The target was a bacterial luciferase-like domain-containing protein: MEQLGKTTRPIGIHSPGFVATTDAEAQETLWPHYQTMFGRLGRERGWLPTTKDRYLEEIHHGSLYVGSPETVAKKIATTMRDLKIQRFDMKYSTGPVPHQALLTCIQLYGEKVIPMVHELLKA

The starting nanobody, numbered sequentially rather than by an antibody scheme, was: EVQLVESGGGLVQAGGSLRLSCAASGSLRLMRYMGWYRQAPGKQRVVVASISRSGFIEYSNSVKGRFTISRDNAKNTVYLQMNSLKPEDTAVYYCWLFNYNDREYWGQGTQVTVSS

Predicted structure:
């Protein structure tokens, strides 16, 4: 029905994530920092306690983009198709991740994840 | 914009049951969680139960085994079946929705009062 003669903006999300060489490395590196950040916030906001089960559920089925470049790229592409969004930004600053691990994450995201997402969305 | 409308609250004797409903409308494409919080007078609003977009369910320890959250996706509605109610369950119960951009939406609340 709606014809848009007005300004239309792309729909996007930005979600926490962390990229490392392997899924296991990414999950293990981020977990203690995720737990610290969200444990503190959850107590202040009345959320359920942060558990490993919910962390893994968020990684596998939720809004936490953690893993190897291939795993993360596939999840981002799936999310963008399922939610019909045009823009995805990763929030790298979830918790006090060590500086070198963060720099490596940013490099893998830009050099491997982003190009893979573009290729996956062409399919 | 998201609107949440709760119903089903009321006065009930200890040991009784109530079923709360929350109908969601508006821009629901980015929904990530829906759930129920409650707030007793002078207390912080705290979670009771949540259900994720994928169907992952969690309960606070105080209600496990007594309360059941469920969702009807066709109606965009979540339910909270509350059994074996206790006076300490007395509170305003709020429907809650959390989306992929970390936005929270709240219903206006429905009072549940459990008499001894």
């Amino acid at each position: 029905m709606e014809q848009l003669g007005k300004t239309t903006r792309p729909i996007g999300i930005h979600s926490p994530g962390f990229v490392a060489t392997t899924d296991a490395e990414a999950q293990e590196t981020l977990w203690p920092h995720y737990q610290t950040m969200f444990g503190r916030l959850g107590r202040e906001r009345g959320w359920l306690p942060t558990t490993k089960d919910r962390y893994l559920e968020e990684i596998h089925h939720g809004s936490l983009y953690v893993g190897s470049p291939e795993t993360v790229a596939k999840k981002i592409a799936t999310t963008m198709r399922d939610l019909k969004i045009q823009r995805f930004d990763m929030k790298y600053s979830t918790g006090p991740v060590p500086h070198q691990a963060l720099l490596t994450c940013i490099q893998l995201y830009g050099e491997k994840v982003i190009p893979m997402v573009h290729e996956l969305l062409k399919a | 914009e998201v609107q949440l409308v709760e119903s089903g609250g009321g006065l009930v004797q200890a040991g009784g049951s109530l079923r709360l409903s929350c109908a969601a409308s508006g821009s629901l494409r980015l929904m990530r969680y829906m759930g129920w919080y409650r707030q007793a007078p002078g207390k912080q609003r705290v979670v009771v139960a949540s259900i994720s977009r994928s169907g992952f369910i969690e309960y606070s320890n105080s209600v496990k085994g007594r309360f059941t959250i469920s969702r009807d996706n066709a109606k965009n509605t979540v339910y909270l079946q509350m059994n074996s109610l206790k006076p300490e369950d007395t509170a305003v119960y709020y429907c809650w929705l959390f989306n992929y951009n970390d936005r929270e939406y709240w219903g206006q609340g429905t009072q549940v009062t459990v008499s001894s």

All structures and binding outcomes described here were computed, not measured.

## Asp102 to Ile

Binding was first examined for the Asp102 to Ile mutant, and the prediction was a loss relative to the starting design. This CDR3 aspartate had formed a salt bridge with target Lys91, whereas the uncharged isoleucine found no lasting partner. Hydrogen bonds from binder Arg32 and Asn101 also disappeared. The starting design remained the incumbent.

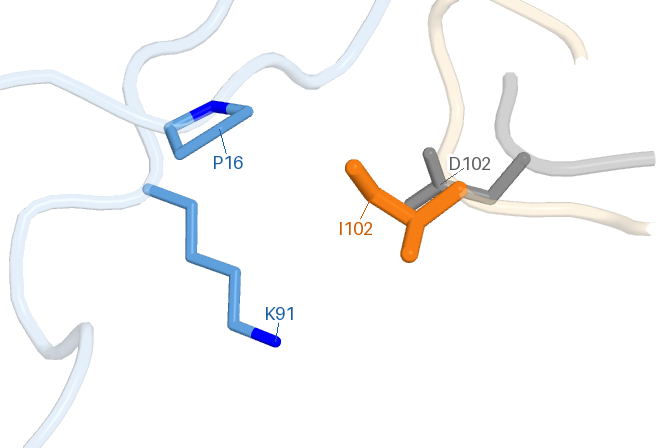
Asp102 to Ile is shown with target Pro16 and Lys91, with the old side chain gray, the new one orange and target residues blue. These views use one predicted model apiece and draw its polar contacts as dashes; some don't hold up in repeat predictions, and the text doesn't count them.

## Glu58 to Phe

Mutating binder Glu58 to Phe, in CDR2, was predicted to impair binding severely. The glutamate had lain against target Leu48 and Arg54, forming a salt bridge with the latter. The mutant could not be placed reliably, so lost charge pairing and added bulk were only plausible causes.

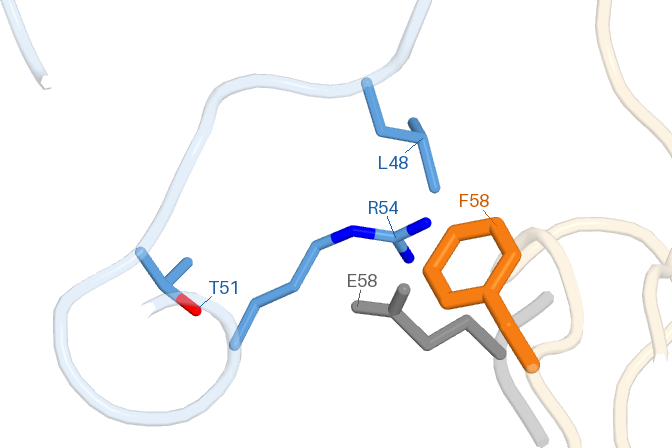
Binder Glu58 to Phe is shown with target Leu48, Thr51 and Arg54.

## Arg29 to Trp

When Arg29 to Trp was modeled in CDR1, the complex was destabilized. Arginine had rested on target Leu83 and hydrogen-bonded to its backbone. Tryptophan lay instead against target Thr8, Arg9 and Pro10, while binder Leu30 lost target Leu83 and binder Phe56 lost target Arg54. The new packing apparently did not compensate.

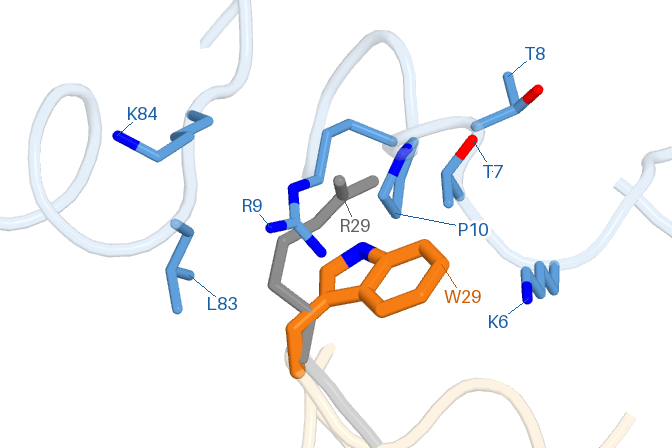
Arg29 to Trp is shown with target Thr8, Arg9, Pro10 and Leu83.

## Arg32 to Asn

In the model, Arg32 to Asn appeared to leave the nanobody far worse at binding. This CDR1 arginine had made a salt bridge with target Glu58 and a hydrogen bond to target Ser63. The shorter, neutral asparagine probably could not replace these links, although no dependable structure emerged to confirm this.

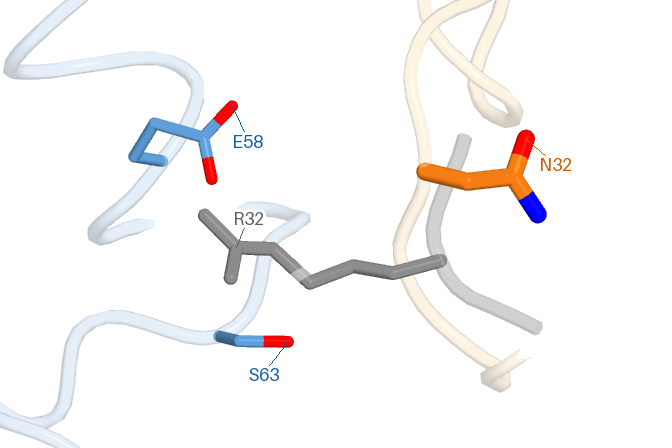
Arg32 to Asn is shown with target Glu58 and Ser63.

## Phe56 to Leu

For the CDR2 mutant Phe56 to Leu, predicted binding fell below that of the incumbent. Leucine retained contact with target Arg54 and Glu57 and added target Glu58. Binder Val47 and Ser54 also gained contacts, but binder Asn101 lost its hold on target Gly12 and Ile13. That loss, or the missing flat ring, may have outweighed the additions.

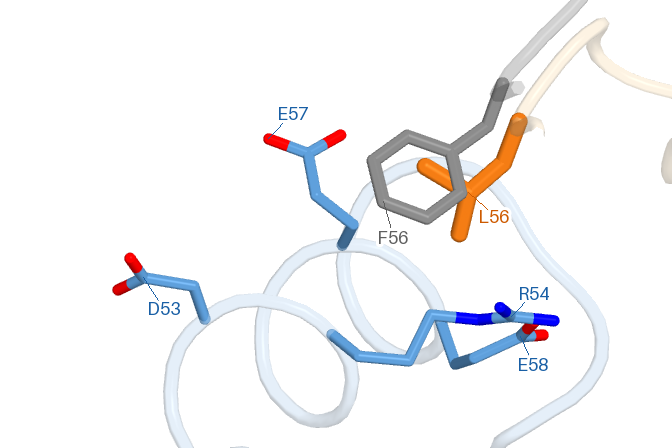
Phe56 to Leu is shown with target Arg54, Glu57 and Glu58.

## Tyr100 to Gln

Tyr100 to Gln, in CDR3, made little difference to predicted binding. Glutamine still lay against target Ile13 and Ser63, although both this position and binder Leu30 lost contact with target Leu83. The tyrosine ring thus seemed replaceable, but the mutation was not kept.

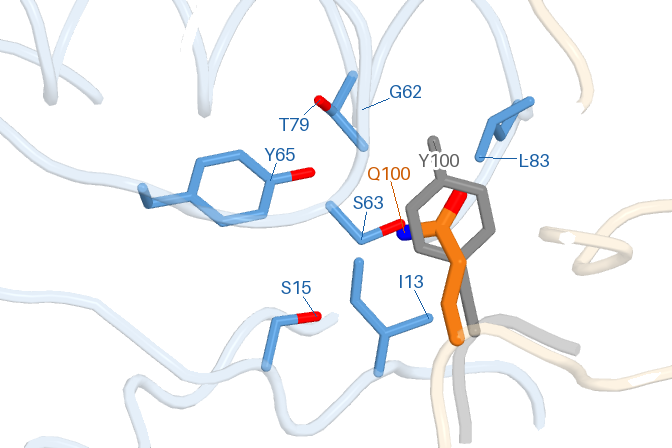
Tyr100 to Gln is shown with target Ile13, Ser63 and Leu83.

## Phe56 to Tyr

When Phe56 to Tyr was modeled, the stability of the complex was essentially unaffected. Tyrosine covered target Arg54 and Glu57 as phenylalanine had, suggesting that the ring did the work and the hydroxyl added little. The incumbent was retained.

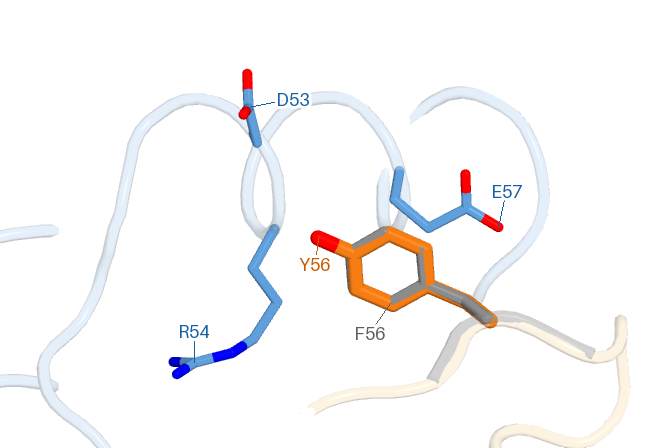
Phe56 to Tyr is shown with target Asp53, Arg54 and Glu57.

## Glu58 to Asp

Changing binder Glu58 to Asp appeared to weaken binding in the model. Aspartate preserved both the salt bridge to target Arg54 and the packing against target Leu48. Binder Gln44 gained a hydrogen bond, but binder Phe56 lost contact with target Arg54. The shorter acid may have held its partner at the expense of neighboring packing.

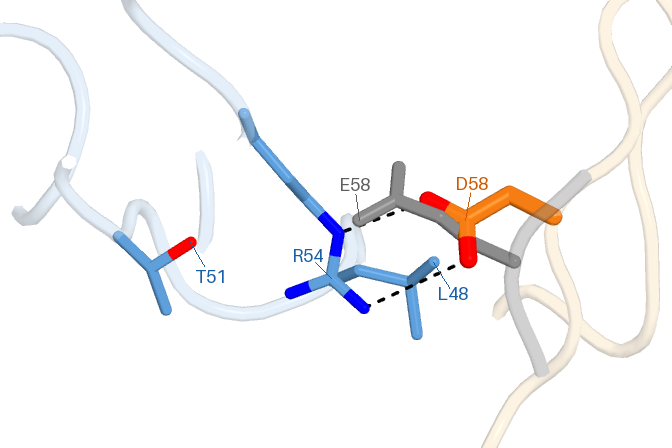
Binder Glu58 to Asp is shown with target Leu48, Thr51 and Arg54.

## Glu58 to Tyr

Binding was next computed for binder Glu58 to Tyr, and the result was a large loss. Tyrosine could not reproduce the salt bridge to target Arg54, and its placement was too uncertain to interpret. Both aromatic replacements had fared worse than aspartate, which pointed to a need for negative charge here.

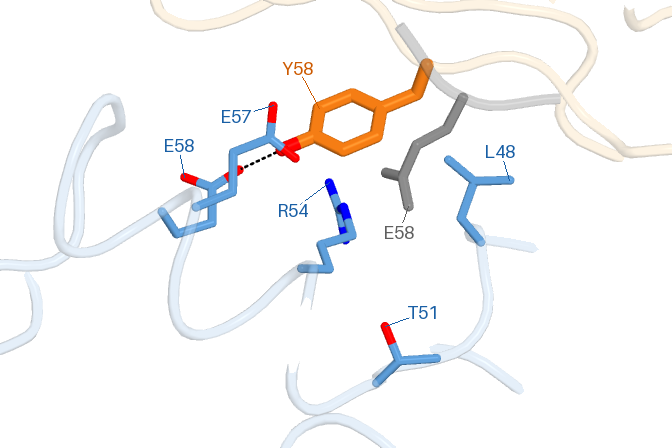
Binder Glu58 to Tyr is shown with target Leu48, Thr51 and Arg54.

## Tyr100 to Trp

Tyr100 to Trp was predicted to improve binding. Tryptophan kept the contacts with target Ile13, Ser63 and Leu83, extended to target Gly62 and hydrogen-bonded to target Tyr65. The indole offered a broader surface and an NH donor, which probably suited this partly hydrophobic, partly polar site. This mutant became the incumbent.

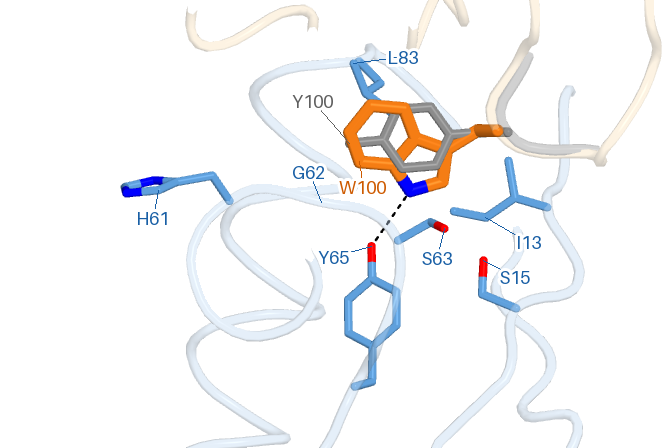
Tyr100 to Trp is shown with target Ile13, Gly62, Ser63, Tyr65 and Leu83.

## Arg53 to Pro

Modeling Arg53 to Pro, in CDR2, gave a less stable complex than the new incumbent. Arginine had only grazed target Leu83, and proline made no persistent contact, so the contacts explained little. Proline may have restricted the loop backbone unfavorably.

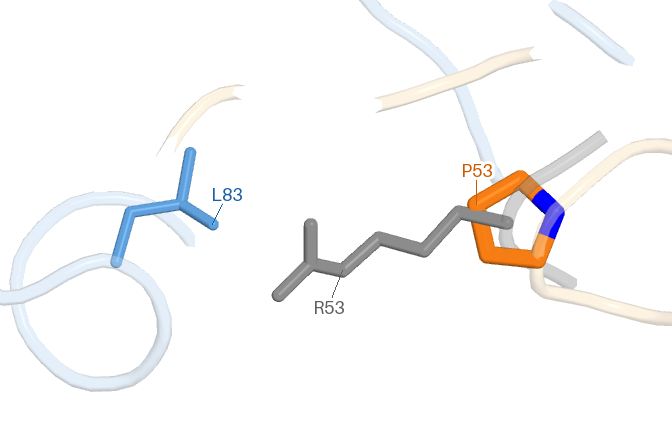
Arg53 to Pro is shown with target Leu83.

## Phe56 to Arg

In the model, Phe56 to Arg left the nanobody a poorer binder. The incumbent's ring had spanned Asp53, Arg54 and Glu57 on a target helix, whereas arginine engaged only Glu57, albeit with a salt bridge. Despite gains elsewhere, binder Arg32 lost its bridge to target Glu58, and binder Ser54 lost target Glu57 and His61. The new charge pair apparently cost more than it supplied.

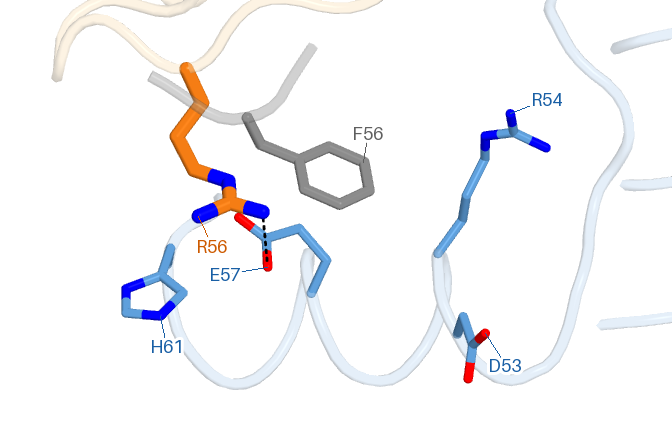
Phe56 to Arg is shown with target Asp53, Arg54, Glu57 and His61.

## Trp100 to Leu

Examination of the Trp100 to Leu mutant indicated a loss of predicted binding. Of the tryptophan's target partners, leucine kept only Ile13, and binder Leu30 also parted from target Leu83. Hydrophobicity alone seemed insufficient without the indole's reach and its hydrogen bond to target Tyr65.

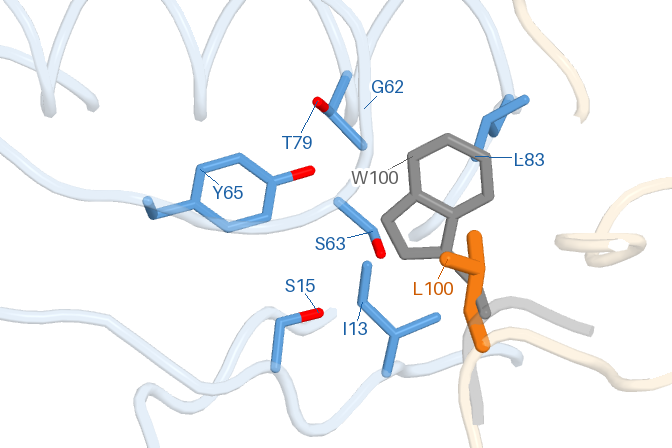
Trp100 to Leu is shown with target Ile13, Tyr65 and Leu83.

## Ser52 to Asn

Ser52 to Asn, in CDR2, strengthened predicted binding. Serine had scarcely reached target Glu57, whereas the longer asparagine donated a hydrogen bond to it, a likely source of the gain. In the binder framework, Gln44 also acquired a hydrogen bond to the backbone of target Arg43. Asn52 joined Trp100 in the incumbent.

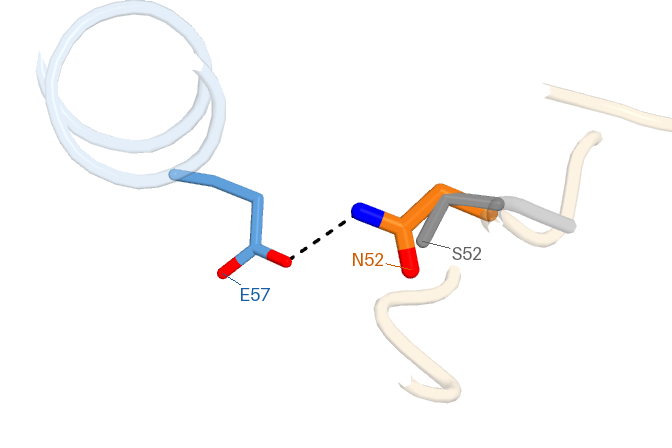
Ser52 to Asn is shown with target Glu57.

## Phe56 to Arg alongside Asn52

When Phe56 to Arg was modeled on this incumbent, the complex was greatly destabilized. Packing again shrank from target Asp53, Arg54 and Glu57 to Glu57 alone, now without a salt bridge in return, which may explain the larger penalty. Binder Arg32 again lost its bridge to target Glu58, and binder Gln44 and Glu58 also lost contacts.

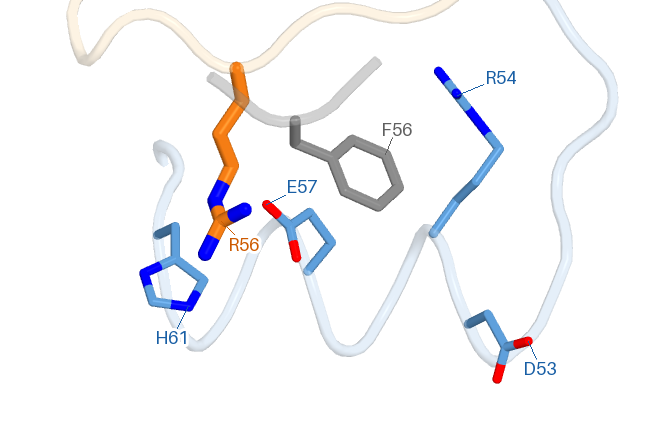
Phe56 to Arg is shown with target Asp53, Arg54, Glu57 and His61.

## Phe98 to Asn

In the model, Phe98 to Asn, in CDR3, appeared to leave the nanobody better at binding. Phenylalanine had rested against target Trp47, while asparagine made no sustained target contact, and binder Tyr37 lost its hydrogen bond to the same tryptophan. The contacts therefore did not explain the gain. Asn98 was carried forward with Asn52 and Trp100.

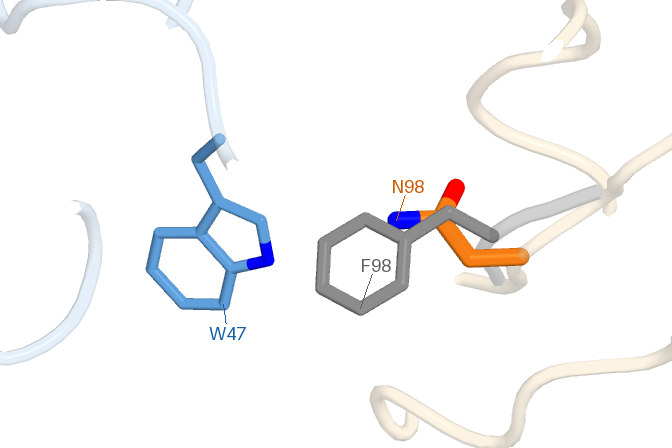
Phe98 to Asn is shown with target Trp47.

## Asn52 to Arg

Binding computed for the Asn52 to Arg mutant was roughly level with the incumbent. Arginine traded the hydrogen bond to target Glu57 for a salt bridge with target Glu58, but lay against the like-charged target Arg54. Binder Tyr37 regained its bond to target Trp47, while binder Tyr33 lost target Glu58 and binder Asp102 lost target Lys91. These effects seemed to cancel, and Asn52 stayed.

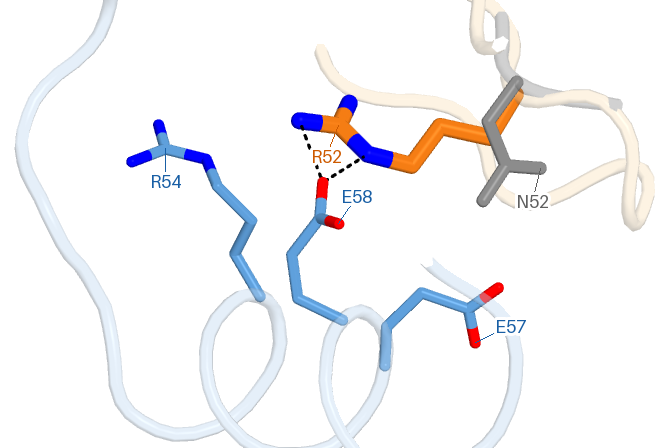
Asn52 to Arg is shown with target Arg54, Glu57 and Glu58.

## Trp100 to His

Trp100 to His was predicted to impair binding greatly. Histidine still met target Ile13, Ser63 and Leu83, but lost target Gly62 and the hydrogen bond to target Tyr65. Binder Phe56 also lost target Asp53, while binder Leu30 gained target Ile13. The smaller ring probably filled the site less well, although the contacts did not explain why the penalty exceeded that of leucine.

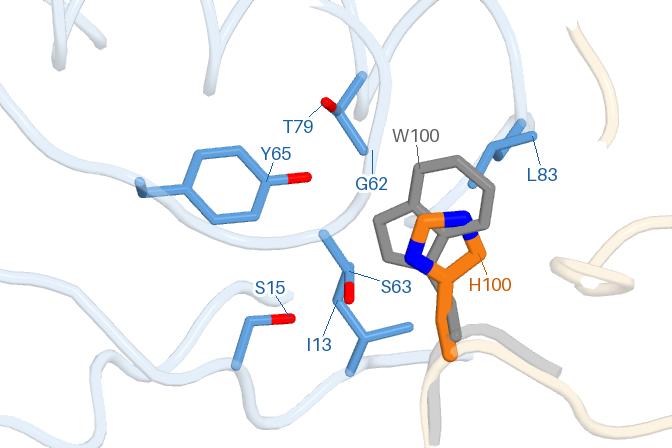
Trp100 to His is shown with target Ile13, Gly62, Ser63, Tyr65 and Leu83.

## The resulting design

The best design combined Ser52 to Asn, Phe98 to Asn and Tyr100 to Trp. Its interface was modeled with confidence, and its predicted binding was far better than that of the starting nanobody.

Its sequence was: EVQLVESGGGLVQAGGSLRLSCAASGSLRLMRYMGWYRQAPGKQRVVVASINRSGFIEYSNSVKGRFTISRDNAKNTVYLQMNSLKPEDTAVYYCWLNNWNDREYWGQGTQVTVSS

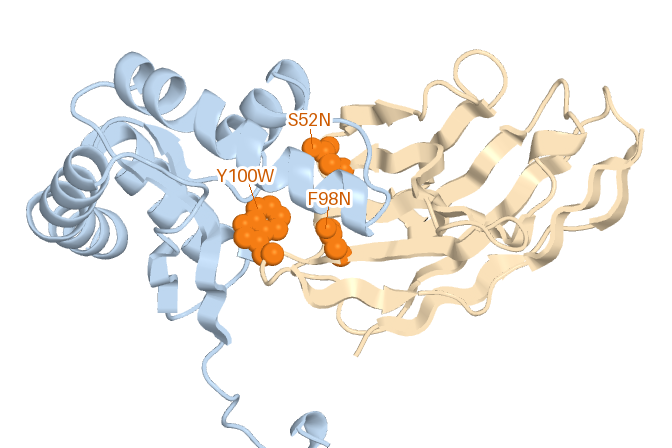
The final complex is shown with the target pale blue, the binder pale orange and the mutated side chains as orange spheres.

The predictions favored a binder that matched the target's charged helical surface. Binder Glu58 paired with target Arg54, binder Arg32 and Tyr33 engaged target Glu58, and binder Asn52 and Ser54 hydrogen-bonded to target Glu57. An aromatic ring at binder position 56, either Phe or Tyr, suited the same surface.

In CDR3, the predictions favored Trp100 for its broad packing and its bond to target Tyr65, Asp102 opposite target Lys91 and, for unclear reasons, Asn over Phe at position 98. In CDR1, Arg29 was preferred to Trp beside target Leu83. Binder Asn101, Gln44 and Val47 supplied hydrogen bonds to the target backbone but were never varied.

The predictions argued against removing the charges at binder positions 32, 58 and 102, shortening the acid at 58, or placing Leu or Arg at 56, Pro at 53, or Leu or His at 100. Added contacts did not reliably improve modeled binding, particularly when they came at the expense of established ones.